Substitutions in a minibinder against a bacterial nucleotidyl transferase domain protein

The target is a bacterial polymerase nucleotidyl transferase domain-containing protein.

Target sequence: MEKRRVLSLLKKSMGEVRDDFGVTRLSLFGSTARDEAGERSDVDVLVAFDGPATSARYFGLLFYLEDLLGCPVDLVTDKALRAELRPYIERELIRVG

Starting binder sequence: SIVDRVVKKLVVFLKRVPPSPAVLAAISIAERRINGELGVSLVELIIMILNQLDKILEEVKNSRYYEIFKAFYNFFSEELKKAQ

The two are predicted to dock like this:
Amino acid sequence: MEKRRVLSLLKKSMGEVRDDFGVTRLSLFGSTARDEAGERSDVDVLVAFDGPATSARYFGLLFYLEDLLGCPVDLVTDKALRAELRPYIERELIRVG
Amino acid sequence: SIVDRVVKKLVVFLKRVPPSPAVLAAISIAERRINGELGVSLVELIIMILNQLDKILEEVKNSRYYEIFKAFYNFFSEELKKAQ
Repeated sequence: MEKRRVLSLLKKSMGEVRDDFGVTRLSLFGSTARDEAGERSDVDVLVAFDGPATSARYFGLLFYLEDLLGCPVDLVTDKALRAELRPYIERELIRVG
Repeated sequence: SIVDRVVKKLVVFLKRVPPSPAVLAAISIAERRINGELGVSLVELIIMILNQLDKILEEVKNSRYYEIFKAFYNFFSEELKKAQ
């Protein structure tokens, strides 16, 4: 999916994302953020929650985003991001909200 | 199924942590399920995954990965309750 379409859909949904799932920060990374995504590429999303990444929050948000975008989502929490990958991912982050 | 959707995501995270016998077993179980090569019921699949997640949670309890694997554990635990 194209970067601009993903950003448009995510930005329009940030109210629900914050209110329903306790999200404090949502960012795009990976091939979509780099404009290298094919139509079948997963959309890589980095998330921070205002509390623990409970099962309800994580999978609720994951399935909400997959339904919103119509494609697979790789949802990564800020706490789960590998330290050795963090500098590389942070260079390409596009903050949605 | 919802379980199969979550199994696919579990593989992604399992490949991001250092391999251990439990991690490698969980990847094998999940990949064989995804490929249609694991001939077990949904209940049996969930139990196999939970047994490995118990071990993995202990391995990562002091790492940044604890919270996400606990979320997977809680998901599969709830699905097991629904199936019984």

Every structure and every effect on binding described here is a computed prediction, not a measurement.

Problem. Binder K9 touches target L62, forms a salt bridge with target E66 and hydrogen-bonds to the backbone of target V73. Does K9F make a better or a worse predicted binder?

Solution. A worse one, so the starting design stays. The variant cannot be placed reliably on the target, plausibly because phenylalanine can make neither of lysine's polar interactions.

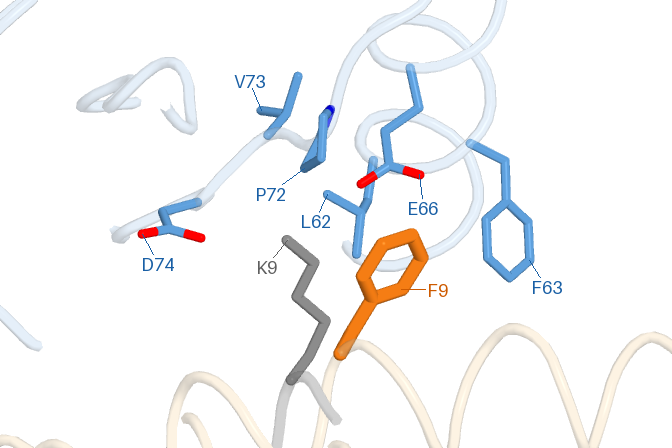
K9F beside target L62, E66 and V73, with the old side chain gray, the new one orange and target residues blue. Only one of the repeated predictions is pictured each time, with dashes for its possible hydrogen bonds; the text follows the consensus of the predictions, so the two can differ.

Problem. Binder V12 grazes target D74, loop residue R64 lies along target K79 to A83, and binder F72 rests on target F59. Would dropping V12S/R64S/F72H mean missing a better predicted binder?

Solution. No, it fares about the same and is set aside. Binder S12 and H72 keep similar contacts, S64 only brushes target K79 and A80, and binder E67 loses its salt bridge to target K79. The lost contacts may matter little, or the substitutions may offset one another.

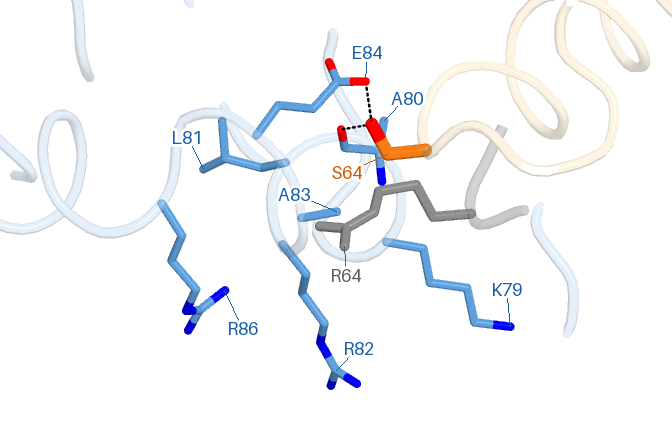
R64S beside target K79, A80, L81, R82 and A83.

Problem. True or false: K9T, replacing the binder lysine that reaches target L62, E66 and V73, strengthens predicted binding.

Solution. False; predicted binding weakens, and K9 stays. Again no reliable pose emerges. With both a large aromatic and a small polar residue falling short, lysine's reach and charge probably matter.

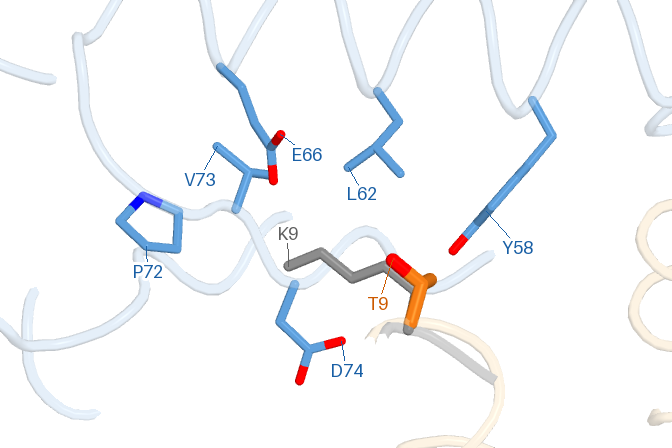
K9T, laid onto the earlier design's pose, near target L62, E66 and V73.

Problem. Binder A71, in helix 4, scarcely reaches target A53, S55 and F59. Can you assess whether A71I makes predicted binding better or worse?

Solution. Far better, and this becomes the best design so far. I71 nestles against target A53, S55, Y58 and F59, and binder E67 gains a hydrogen bond to target T77, although a few contacts elsewhere lapse. The larger hydrophobic side chain likely fills space that alanine leaves empty.

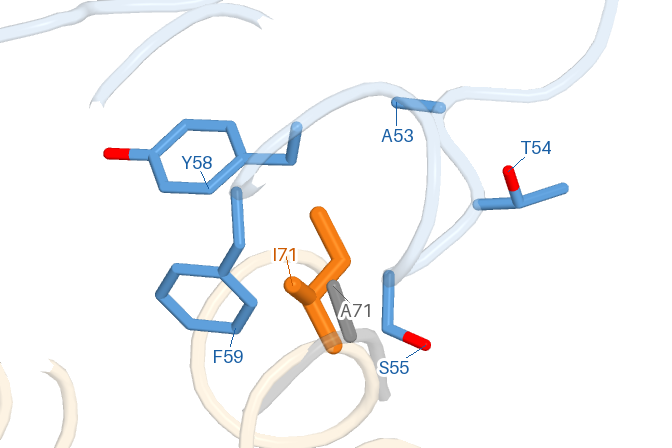
A71I among target A53, S55, Y58 and F59.

Problem. Binder R16, in helix 1, forms a salt bridge with target D74. Would leaving out R16L forfeit a predicted improvement?

Solution. No, leave it out; predicted binding declines. L16 finds no lasting contact with the target, which suggests that the charge pair is useful.

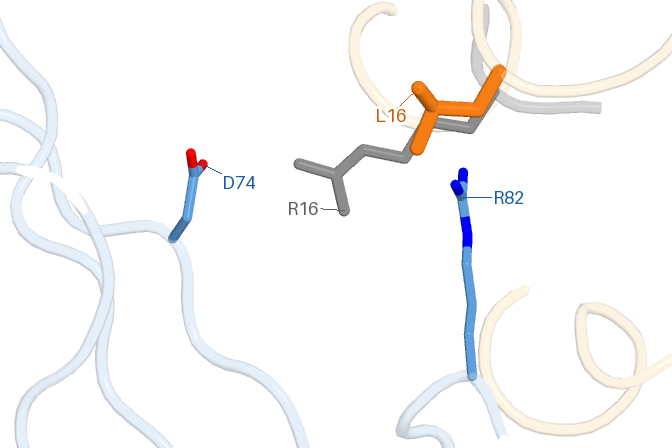
R16L near target D74 and R82.

Problem. Binder F72, in helix 4, leans on target F59. True or false: F72H alone strengthens modelled binding.

Solution. False; modelled binding is essentially unchanged, and F72 stays. Histidine still meets target F59, so a smaller, more polar ring appears sufficient.

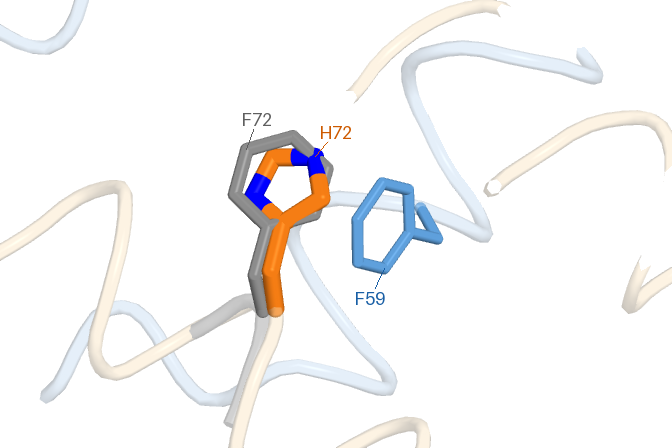
F72H beside target F59.

Problem. Binder E67, in helix 4, hydrogen-bonds to target T77 and touches target K79. Is the E67D design predicted to bind better or worse?

Solution. Neither; it stays comparable and is not kept. The shorter aspartate loses the hydrogen bond and only skims target K79, so these contacts seem dispensable.

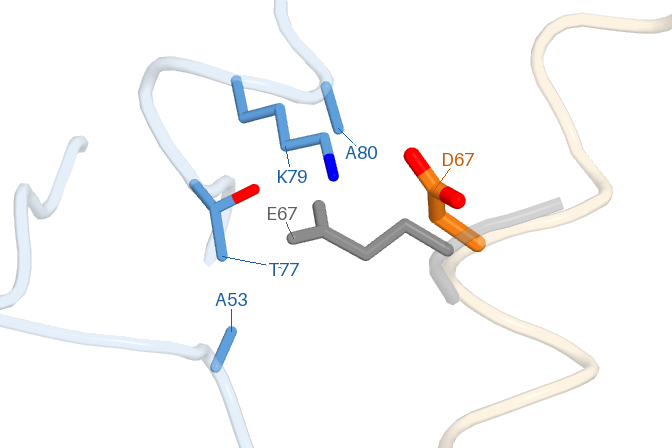
E67D near target T77 and K79.

Problem. Binder F75, in helix 4, lies against target F59. Would skipping F75L mean missing a better predicted binder?

Solution. No, skip it; computed binding declines. L75 still touches target F59, and its backbone gains a hydrogen bond to target S55. The contacts alone do not explain the decline, though a flat ring may fit target F59 better.

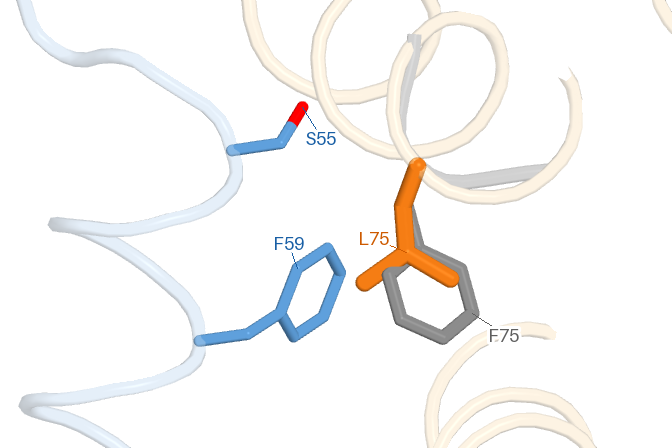
F75L beside target S55 and F59.

Problem. In the best design so far, binder loop residue R64 sits against target R82. True or false: R64S alone strengthens predicted binding.

Solution. True, predicted binding improves, and R64S is carried forward with A71I. Serine still touches target R82, and probably helps by removing repulsion between two positive charges. Its earlier, neutral showing involves two other substitutions and a binder without I71.

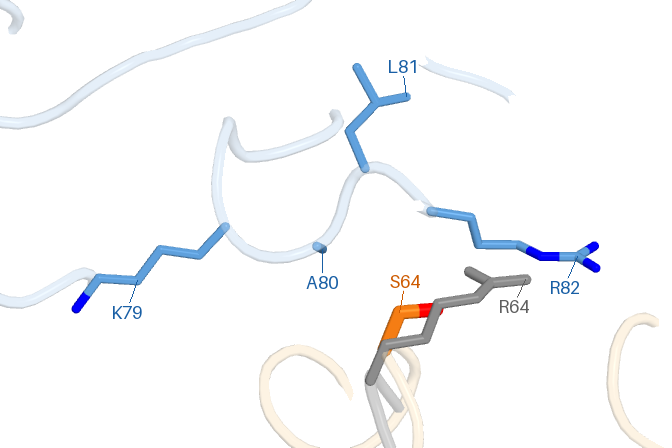
R64S near target K79, A80, L81 and R82.

Problem. Binder F75 contacts target F59. Does F75Y give a better or a worse predicted binder?

Solution. Neither; it is comparable, and F75 remains. Tyrosine keeps the contact, while binder I2 parts from target F63. Set beside the leucine result, this suggests a preference for an aromatic ring at position 75.

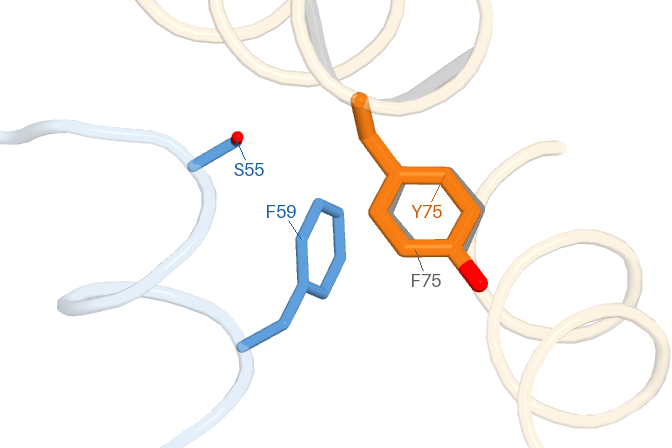
F75Y beside target S55 and F59.

Problem. Binder I2 touches target F63, binder S64 touches target R82, and binder N74 grazes target S55. Would dropping I2T/S64Y/N74Y forfeit a predicted gain?

Solution. No, drop it; predicted binding weakens. T2 has no stable contact, Y64 meets target A80 and R82, and Y74 still only grazes target S55. New backbone hydrogen bonds from binder I71 and F75 to that serine do not rescue the design, and no single substitution can be blamed.

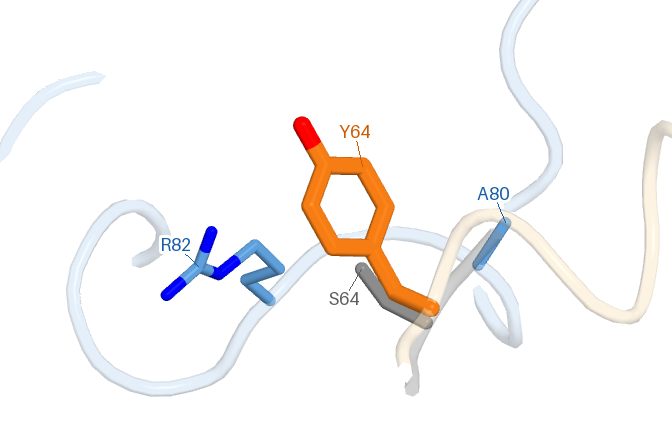
S64Y beside target A80 and R82.

Problem. Binder V6 sits against target F59 and F63, binder E67 meets target T77 and K79, and binder F72 touches target F59. True or false: V6L/E67D/F72Y strengthens computed binding.

Solution. False; computed binding gets far weaker, and the design is discarded. L6 keeps target F59 but loses F63, binder D67 forms a salt bridge with target K79, and Y72 stays on target F59. Since E67D alone is neutral in an earlier design, suspicion falls on V6L, F72Y or the combination.

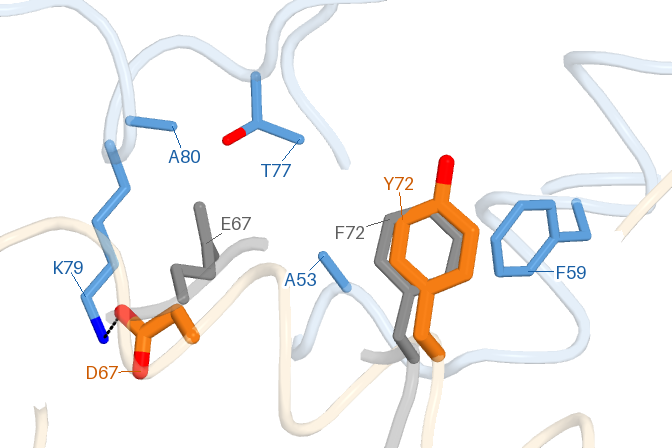
E67D and F72Y with target F59, T77 and K79.

Problem. Binder E67 meets target T77 and K79, binder F72 rests on target F59, and binder N74 brushes target S55. Does E67K/F72N/N74Y make predicted binding better or worse?

Solution. Far worse, so none of it is kept. K67 only skims target K79, N72 has no lasting contact, and Y74 touches target T54. Losing the ring at 72 or bringing two lysines together could be responsible, but this design cannot separate the causes.

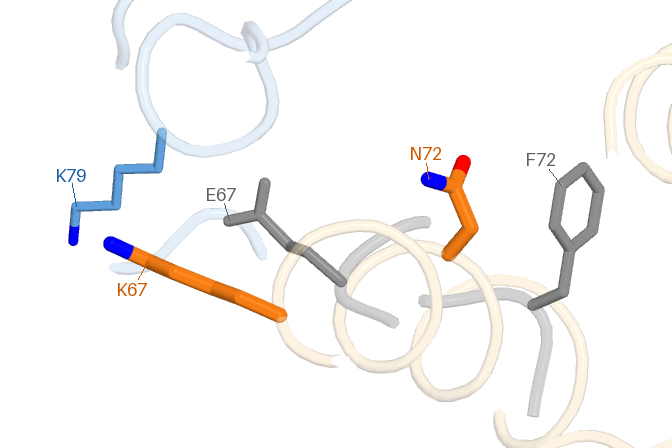
E67K and F72N with target K79, the old binder laid onto the new pose.

Problem. E67F replaces the binder glutamate that hydrogen-bonds to target T77 and touches target K79. Would omitting it mean missing a better predicted binder?

Solution. No, it is predicted to bind about the same, and E67 stays. The ring lies against target A53, T77 and A80, perhaps trading a polar contact for nonpolar ones of similar worth.

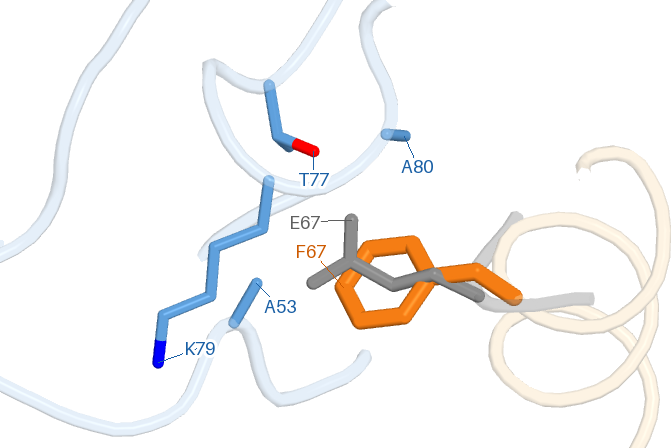
E67F among target A53, T77, K79 and A80.

Problem. Binder F13 lightly touches target Y58, D74 and L75, binder R16 pairs with target D74, and binder N74 grazes target S55. True or false: F13L/R16K/N74D strengthens predicted binding.

Solution. True, predicted binding improves, and all three enter the best design so far. L13 has no persistent contact, K16 preserves the salt bridge, and the binder's new D74 still grazes target S55. These contacts do not explain the gain, and the credit belongs to the set.

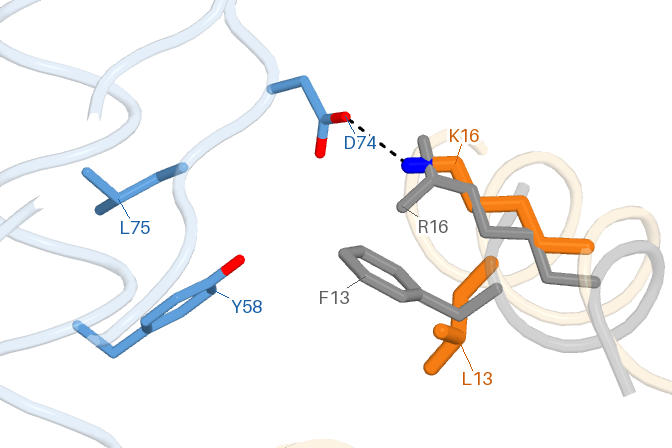
R16K and F13L near target Y58, D74 and L75.

Problem. Binder F72 still rests on target F59. In this background, does F72H make a better or a worse predicted binder?

Solution. Neither; it is again comparable, and F72 is retained. Histidine holds the same contact, supporting the idea that either ring serves here.

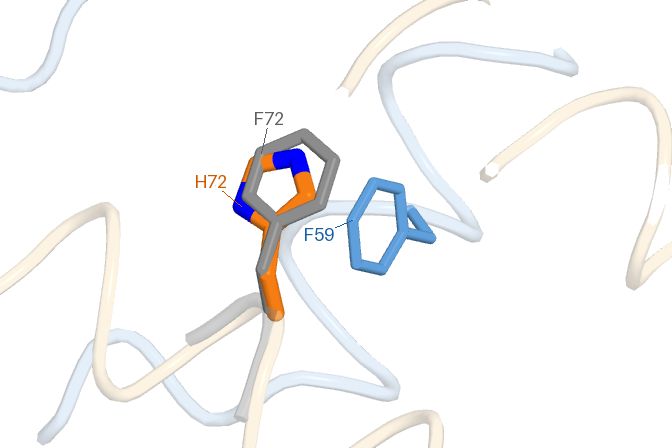
F72H next to target F59.

Problem. Binder I2, near the start of helix 1, touches target F63. Would passing over I2A cost a predicted improvement?

Solution. No, modelled binding is about the same, and I2 stays. Alanine loses the contact, while the backbones of binder I71 and F75 gain hydrogen bonds to target S55. The isoleucine contact may be minor, or its loss may be offset.

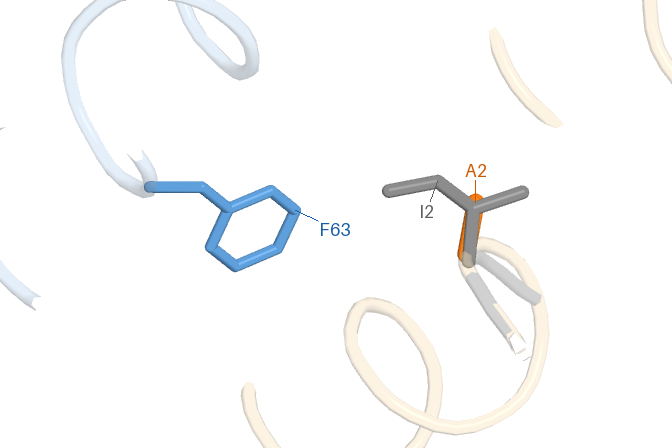
I2A near target F63.

Problem. Binder V6, in helix 1, is tucked against target F59 and F63. True or false: V6R strengthens predicted binding.

Solution. False; predicted binding gets far weaker, and V6 stays. Arginine still touches both rings, but binder I2 loses target F63. A long, charged side chain probably suits this hydrophobic patch poorly.

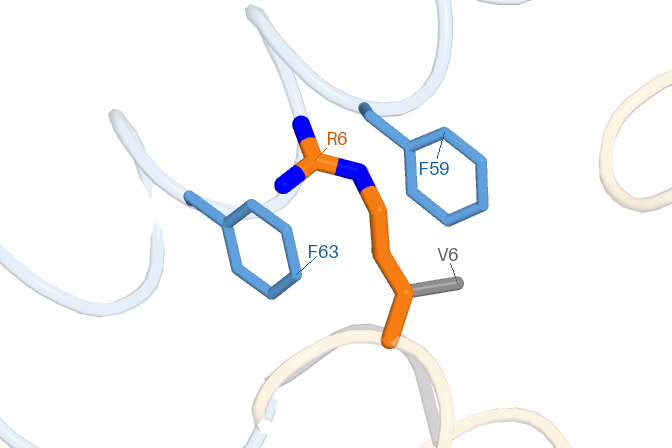
V6R beside target F59 and F63.

Problem. Binder R5, in helix 1, lies on target F63 and forms salt bridges with target E66 and D67. Can you assess whether R5F makes predicted binding better or worse?

Solution. Worse, so R5 stays. Phenylalanine contacts target L62, F63 and E66, but both salt bridges vanish and binder K9 loses touch with target F63. The added nonpolar contact apparently cannot replace the charge pairs.

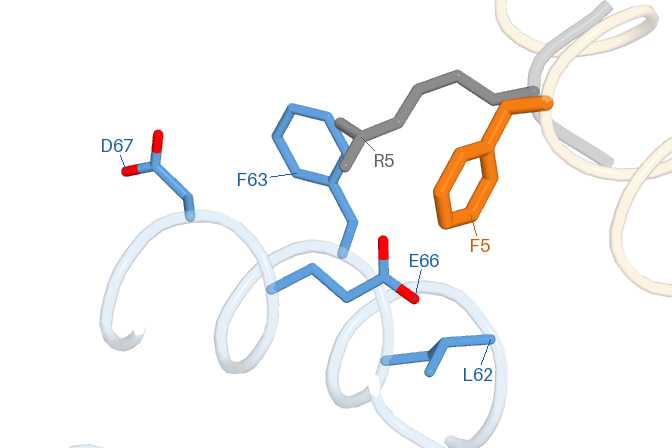
R5F among target L62, F63, E66 and D67.

The best design overall carries F13L/R16K/R64S/A71I/N74D. It is predicted to bind far better than the starting design, and its interface is modelled with confidence.

Final binder sequence: SIVDRVVKKLVVLLKKVPPSPAVLAAISIAERRINGELGVSLVELIIMILNQLDKILEEVKNSSYYEIFKIFYDFFSEELKKAQ

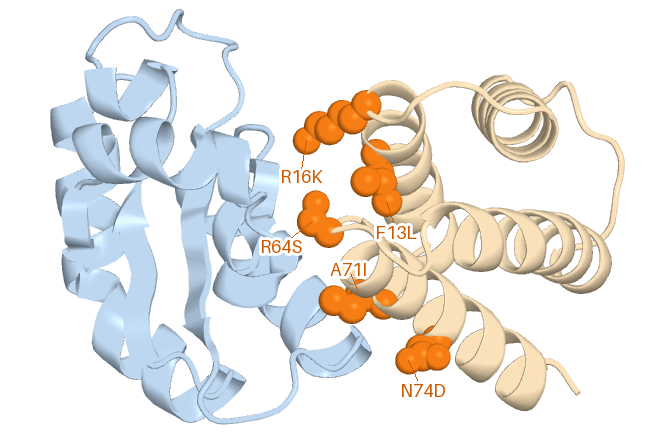
The whole final complex, with the target pale blue, the binder pale orange and side chains that differ from the start as orange spheres.

The predictions favor a binder whose helices 1 and 4 cover the target's aromatic patch of Y58, F59 and F63. Isoleucine at binder position 71 gives the largest predicted gain, alongside I68 on target Y58 and a compact, hydrophobic V6 on target F59 and F63. Rings are favored around target F59: phenylalanine or histidine at binder position 72, and phenylalanine or tyrosine at 75.

Beside that patch, the predictions favor positive side chains facing the target's acids: binder R5 for target E66 and D67, binder K9 for target E66 and the V73 backbone, and lysine or arginine at binder position 16 for target D74. Near target R82, they prefer a small, neutral serine to arginine at binder position 64. Binder position 2 tolerates alanine, and 67 tolerates aspartate or phenylalanine.

The single changes to avoid, by these predictions, are removing the charge at binder position 5, 9 or 16, placing arginine at 6, and trading the ring at 75 for leucine. The combinations V6L/E67D/F72Y and E67K/F72N/N74Y are strongly disfavored, and I2T/S64Y/N74Y less so, though the share of each substitution is unresolved.